# Fitting two helices to an OsmC family protein

This site on an OsmC family protein poses a problem of mixed chemistry. Greasy side chains lie among charged ones and exposed backbone groups, so a binder must cover the former without stranding the latter.

The target sequence: MAPRIGRASWRGALREGSGTVTVGERAWTSPYSFGSRFADGPGTNPEELLATAHAGCFTMALTHVLEAAGVTPQEVSTSAHVALRMVSGTPTIARIDLSTAVVAEGLDGARLQELADTAKEGCAVSRALAGVAEITVTARLAAAVDPVGSEV

The starting design, an 81-residue minibinder: SEEERRRRMRRLEAESEALAAEINRLWAYIEGMMDEIERNGGNMSPAEKKRLEDLMNENFEMKDELAIRRDAIEEERRRHQ

This is the structural model for those sequences.
Amino acid sequence: MAPRIGRASWRGALREGSGTVTVGERAWTSPYSFGSRFADGPGTNPEELLATAHAGCFTMALTHVLEAAGVTPQEVSTSAHVALRMVSGTPTIARIDLSTAVVAEGLDGARLQELADTAKEGCAVSRALAGVAEITVTARLAAAVDPVGSEV
Amino acid sequence: SEEERRRRMRRLEAESEALAAEINRLWAYIEGMMDEIERNGGNMSPAEKKRLEDLMNENFEMKDELAIRRDAIEEERRRHQ
């Protein structure tokens, strides 16, 4: 029974050095640095990786909650914004705001928001992040993206 | 109409670019404050450090609000491209 694996390496000083992060056996690797985390440098950063994991987990959780409620979505798309703050000299993840757009029939916005709140509370990553002071979700119904070419 | 759609997409693109530029300026300002703490933190009073932290967090909040708005615009653009 093998756990899922993430790796990181770093060379040099914090501000002048750089490193890589690697996601699991799929060998997805990205550079990261002081600049990618705290400025506009290239690469990823821990906050983006956390945001990605949360958005992915939430999307699956919401799909499950929708299906349990009798709604089969055409599409569920989620973003997560992870807010970094300085707290007593330490960079701290203080807030995560989830935003989700759902293409589905038989569902109104109020009902969707209720199901999204349920999914947020049940999402494994939300539960793992219990130490984050505030996690929110905003859900909306969206129109399907039109396919390439004219289709009537 | 197709002309209305094209005009809307151009407006969204311009707004997204303006937000990206402002987000980058806020990051540069935050980076400058982090540099100040690193260079001079040992010579700063607790009150001075706290004031700089509060200012950084105000800029983090502003950047976050702009980023959320920009992400919404980019999602709309993807739906209509």

All structures and outcomes here came from computational prediction, and none was confirmed by experiment.

The binder's first helix lay along the target's Arg15 and Phe38 to Asp40, while its second followed the strand from His81 to Met86. Each variant was built on, and compared with, the best design so far, called the reference.

## 1. Y29E

Against the target, the Y29E variant was predicted to perform far better than the starting design, and it became the reference. Neither tyrosine nor glutamate at this first-helix position made steady target contact. The pose shifted, however, bringing the binder's Ala20 and Ile23 against the target's Asp40 and Ala39, while binder Asn24 gained a hydrogen bond to the Asp40 backbone. The benefit was probably indirect.

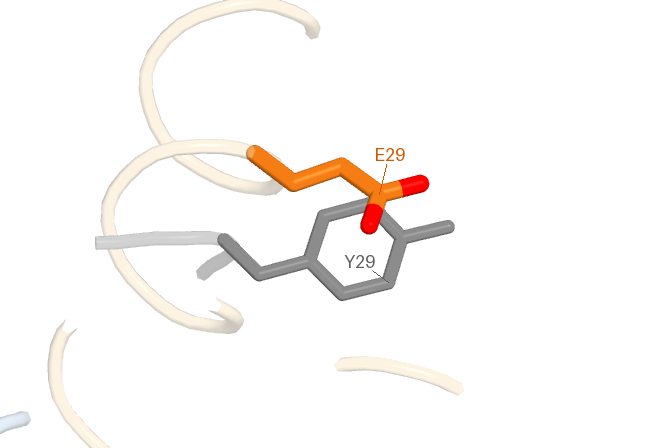
Y29E, with the old binder overlaid on the new pose, the old side chain gray and the new orange; target residues, blue in these close-ups, are too distant to appear. These views use one predicted model apiece and draw its polar contacts as dashes; the text counts only contacts that most of the models share.

## 2. H80Q

Given H80Q, the variant was expected to roughly equal the reference in binding, and it was not kept. This histidine at the binder's tail had only grazed the target's Glu151, and glutamine found no steady partner, so little seemed at stake.

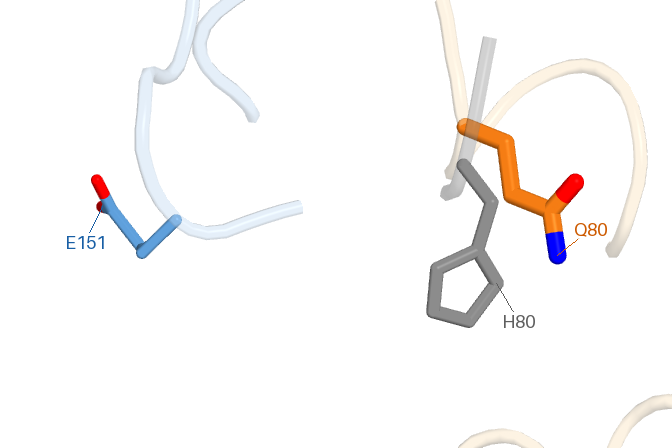
H80Q beside the target's Glu151.

## 3. E53M

Grafting E53M onto the reference sharply loosened its predicted grip. In the second helix, Glu53 had rested on the target's Met86 and hydrogen-bonded to the Ser88 backbone. Methionine touched Met86 and Gly89 without that bond, and several first-helix contacts disappeared. A greasy side chain may suit this loop edge poorly.

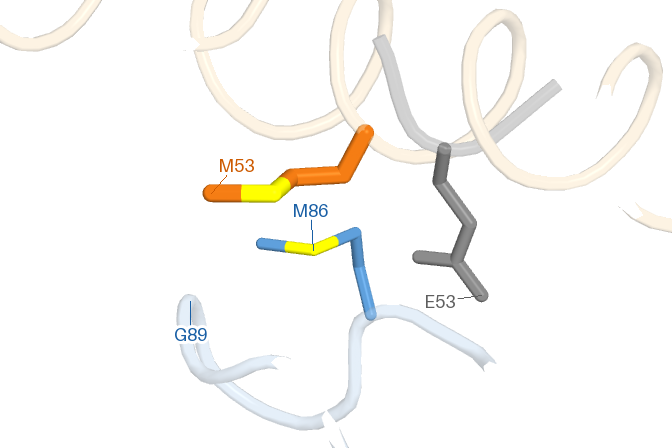
E53M near the target's Met86 and Gly89, with the old binder overlaid on the new pose.

## 4. M34Q, F60M and D64E

With M34Q, F60M and D64E in place, the target was engaged far worse in the model. Locally, little looked amiss: Gln34 added a hydrogen bond to the target's Arg15, Met60 retained phenylalanine's partners, and Glu64 kept the salt bridge to Arg85 while reaching the Leu84 backbone. Binder Ala20 and Asn24 did lose contacts with Asp40, but no single substitution could be blamed.

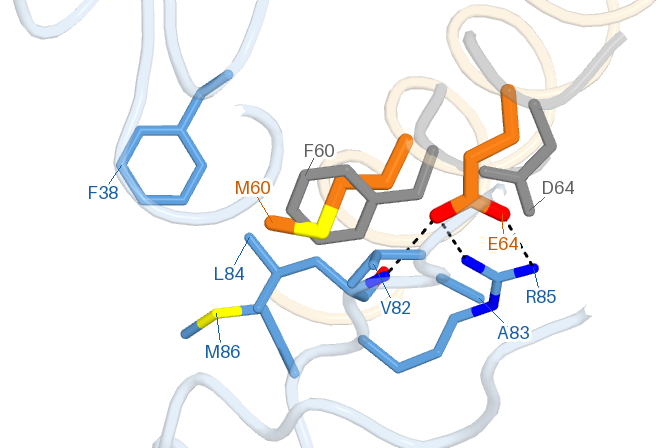
F60M and D64E beside the target's Phe38 and Val82 to Met86.

## 5. L66M and A67L

The L66M and A67L variant was predicted to perform worse than the reference. The original second-helix residues had only brushed the target's Asp40 and His81, and their replacements made no steady contact. The pose shifted and binder Trp27 left Ala39, perhaps because the new side chains altered how the helices sat.

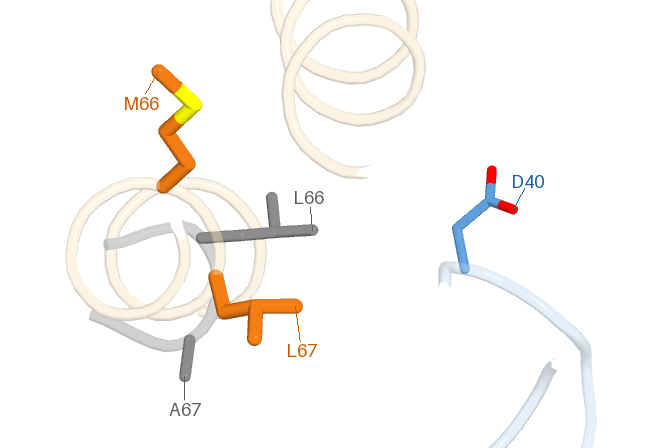
L66M and A67L, with the target's Asp40.

## 6. E53R

Given E53R, the variant was expected to bind about as well as the reference, which stayed unchanged. Arginine still lay against the target's Met86 but lost the bond to Ser88. Neither that bond nor the negative charge therefore seemed essential. Set beside methionine, the result suggested that position 53 prefers a long polar side chain.

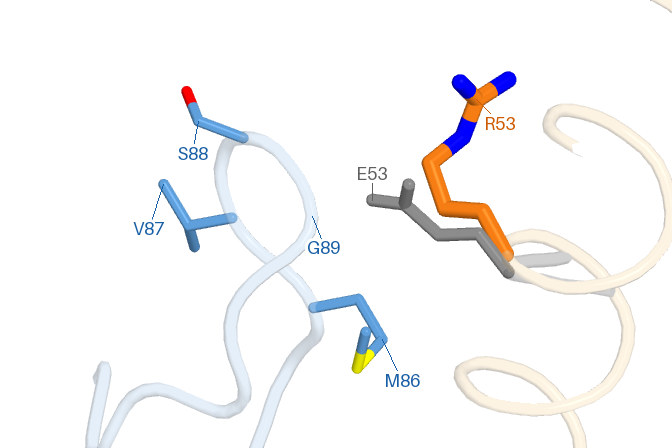
E53R beside the target's Met86 to Gly89.

## 7. E53F, F60L and A67G

Adding E53F, F60L and A67G greatly weakened the predicted grip. Phe53 touched the target's Met86 and Gly89, as methionine had. In a shifted pose, Leu60 kept only Arg85, losing Phe38, Leu84 and Met86, and Gly67 made no steady contact. A greasy residue at 53 and a helix-weakening glycine were both plausible causes.

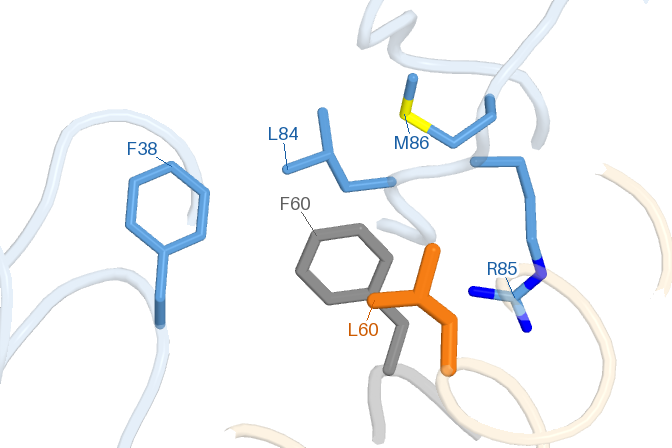
F60L among the target's Phe38, Leu84, Arg85 and Met86.

## 8. I23K, F60Q and D64T

With I23K, F60Q and D64T, modelled engagement was worse than the reference's. Lys23 traded packing on the target's Ala39 for a salt bridge to Asp40. Gln60 gave up phenylalanine's broad contact, and Thr64 lost the salt bridge to Arg85. The new ion pair apparently could not offset the combined losses.

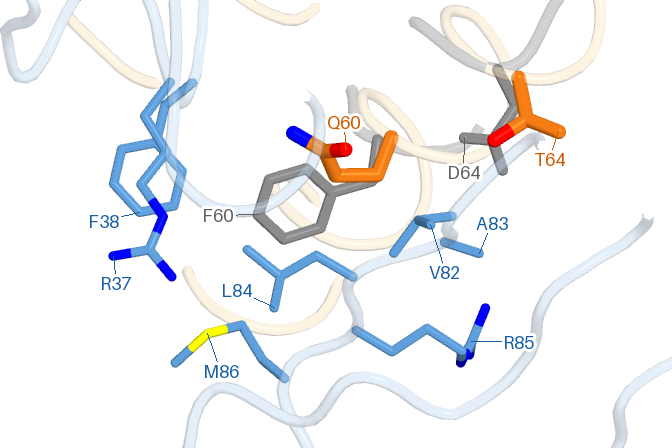
F60Q and D64T facing the target's Arg37, Phe38 and Val82 to Met86.

## 9. N57D and E75A

The N57D and E75A variant performed on par with the reference in the prediction and was set aside. Asp57 preserved asparagine's hydrogen bond to the target's Met86 backbone, while Ala75 gave up a salt bridge to Arg140. That peripheral pair may have been worth little, as is common for ion pairs exposed to water.

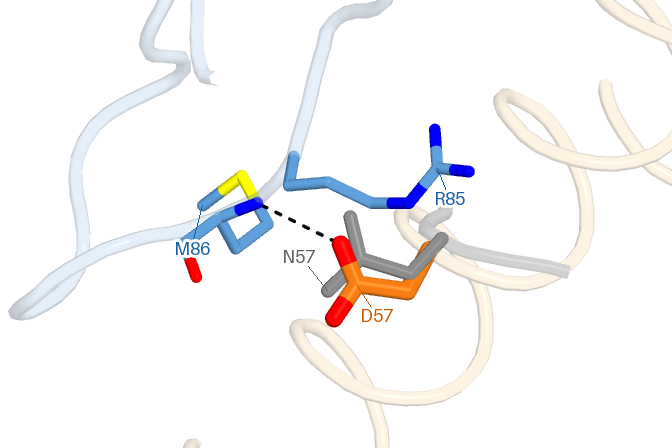
N57D beside the target's Arg85 and Met86.

## 10. W27F and I68Y

Given W27F and I68Y, the variant was expected to surpass the reference, and both were carried forward. The smaller ring of Phe27 kept the target's Phe34, Phe38 and Ala39 and added Gly35. Tyr68 lay against His81, as isoleucine had, but also offered a hydroxyl for a hydrogen bond to Asp97. Either change, or both, could have helped.

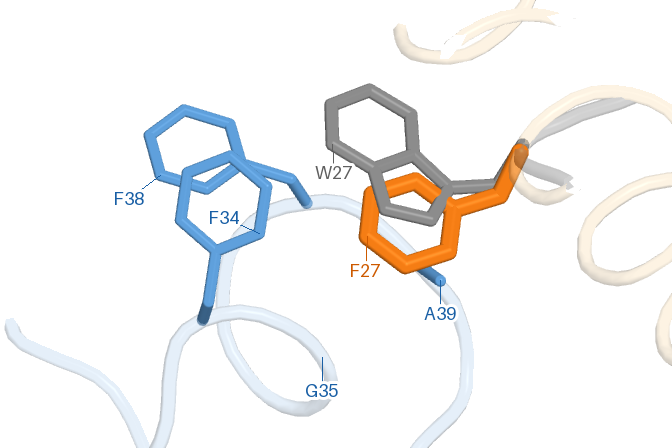
W27F against the target's Phe34, Gly35, Phe38 and Ala39.

## 11. E31L and F60E

Grafting on E31L and F60E left the predicted grip about the same, so neither was kept. Leu31 exchanged a salt bridge with the target's Arg15 for packing on Phe34, while retaining its backbone hydrogen bond. Glu60 touched only Leu84. A gain may have masked a loss, or position 60 may be more forgiving than its many contacts implied.

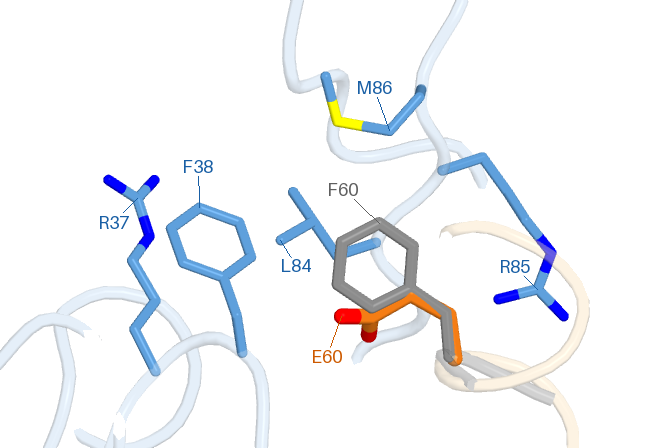
F60E near the target's Arg37, Phe38 and Leu84 to Met86.

## 12. E53R, N57D and K63E

With E53R, N57D and K63E together, predicted engagement was far worse, and no reliable pose emerged. The first two had been tolerated in separate, earlier variants, which cast suspicion on K63E without isolating it. Lys63 had touched the target's Phe38 and hydrogen-bonded to the Ala39 backbone, and glutamate's side chain cannot donate such a bond.

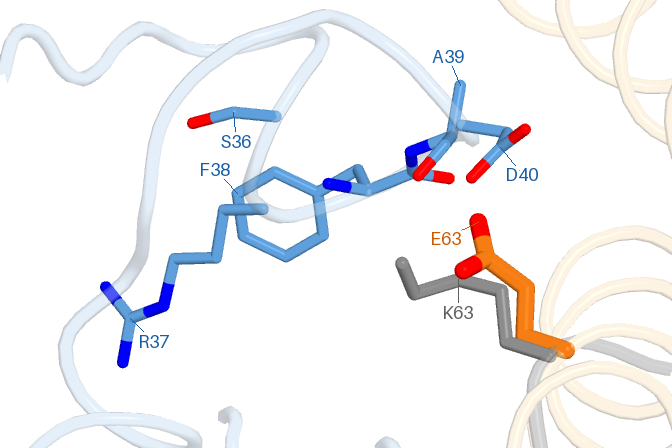
K63E beside the target's Ser36 to Asp40, with the variant overlaid on the earlier pose.

## 13. L12K, E31Q and F60L

The L12K, E31Q and F60L variant was predicted to perform better, and it became the reference. Position 12 stayed clear of the target. Gln31 replaced the salt bridge to the target's Arg15 with a hydrogen bond and also met Phe34. Leu60 retained Phe38, Leu84 and Arg85, though not Met86. Credit could not be divided, but leucine, part of the setback in variant 7, was evidently acceptable here.

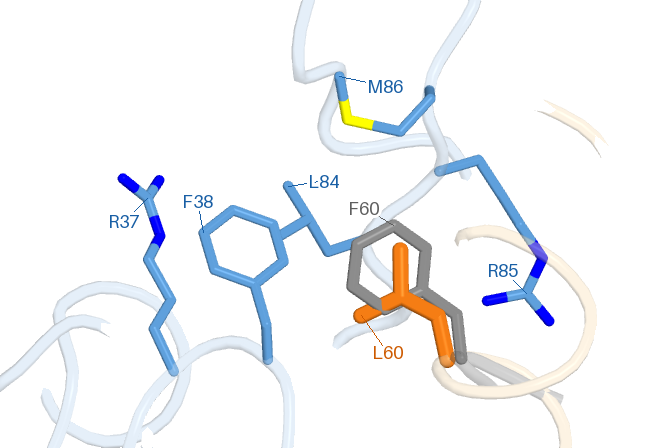
F60L beside the target's Arg37, Phe38 and Leu84 to Met86.

## 14. F27R

Given F27R, the variant was expected to fall short of the reference. Arginine still reached the target's Phe34, Phe38 and Ala39 but lost Gly35, and the binder's Gln31 and Asp35 lost bonds to Arg15. A flexible, charged side chain probably fits this nonpolar patch less well than a ring.

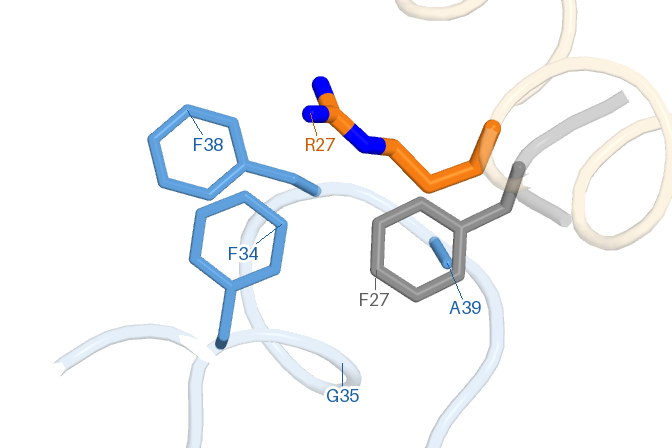
F27R against the target's Phe34, Gly35, Phe38 and Ala39.

## 15. N24F and Y68A

Introducing N24F and Y68A loosened the predicted grip. Phe24 lost asparagine's hydrogen bond to the target's Asp40 backbone and found no replacement. Ala68 was too short to bond with Asp97 and only skimmed His81. Each helix gave up an anchor, so their shares of the loss remained unclear.

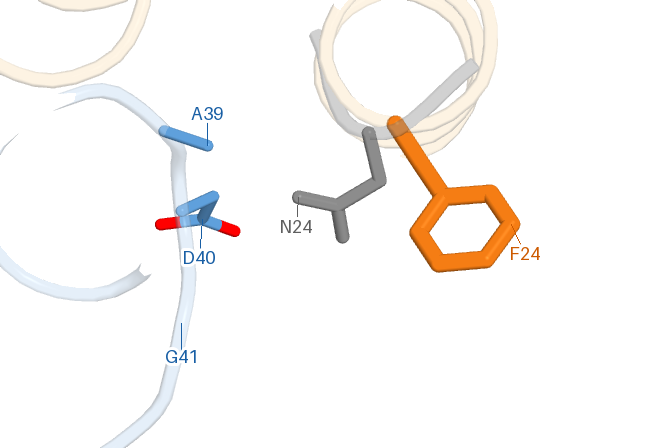
N24F near the target's Ala39, Asp40 and Gly41.

## 16. I23L and K63R

With I23L and K63R in place, the target was engaged less well in the model. Leu23 preserved the contact with the target's Ala39. Arg63 kept the Ala39 backbone bond and gained a salt bridge to Glu48, but lost Ser36 and Arg37. Lysine's compact tip may fit this backbone better, although I23L could also have contributed.

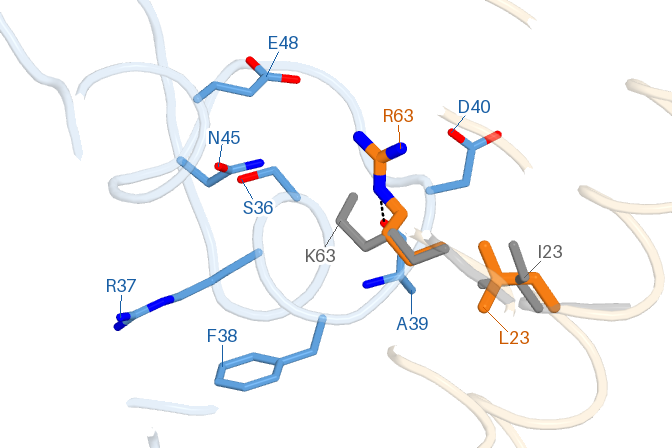
I23L and K63R around the target's Ser36 to Asp40, Asn45 and Glu48.

## 17. K63I

The K63I variant was predicted to perform far worse than the reference. Isoleucine could not replace lysine's hydrogen bonds to the target's Ser36 and Ala39 backbone, and it made no steady contact. The pose shifted, costing the binder's Ala20, Ile23 and Phe27 contacts too. This lone substitution suggested that Lys63 helps seat the whole binder.

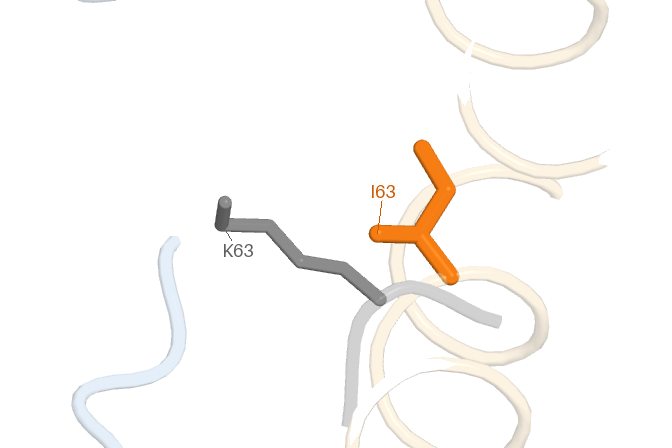
K63I with the old binder overlaid on the new pose and no target residue close enough to draw.

## What this target wants

The best design was variant 13, combining L12K, W27F, Y29E, E31Q, F60L and I68Y. Its interface was confidently modelled and its predicted binding far exceeded that of the start.

The final sequence: SEEERRRRMRRKEAESEALAAEINRLFAEIQGMMDEIERNGGNMSPAEKKRLEDLMNENLEMKDELAYRRDAIEEERRRHQ

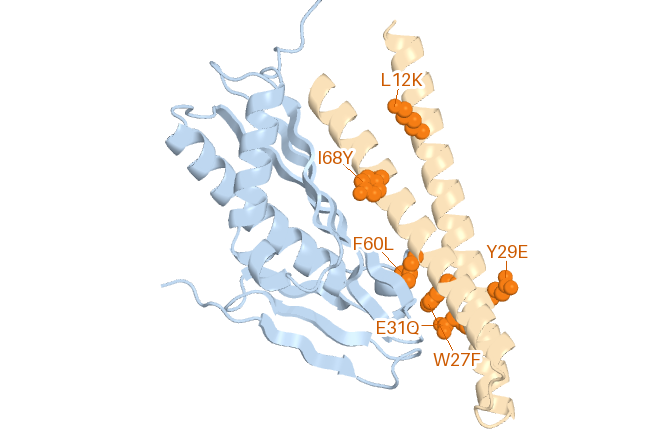
The final complex, with the target pale blue, the binder pale orange and substituted side chains as orange spheres.

The predictions favored a close fit around the target's Phe34 to Asp40, with an aromatic ring at binder position 27 and lysine at 63 donating hydrogen bonds to the backbone. Glutamate at 29 was strongly preferred to tyrosine, despite making no steady contact.

Support came from residues whose individual worth was not isolated: Asn24 at the target's Asp40, Gln31 at Arg15, Leu60 over Phe38 and Leu84, Asp64 at Arg85, and Tyr68 at His81 and Asp97. Position 53 accepted a long polar side chain of either charge, while the binder's tail appeared tolerant.

The predictions argued against greasy residues at 53, arginine at 27 and any of the tested replacements for Lys63. They also cautioned against chasing a new salt bridge or hydrogen bond at the expense of the fit already there.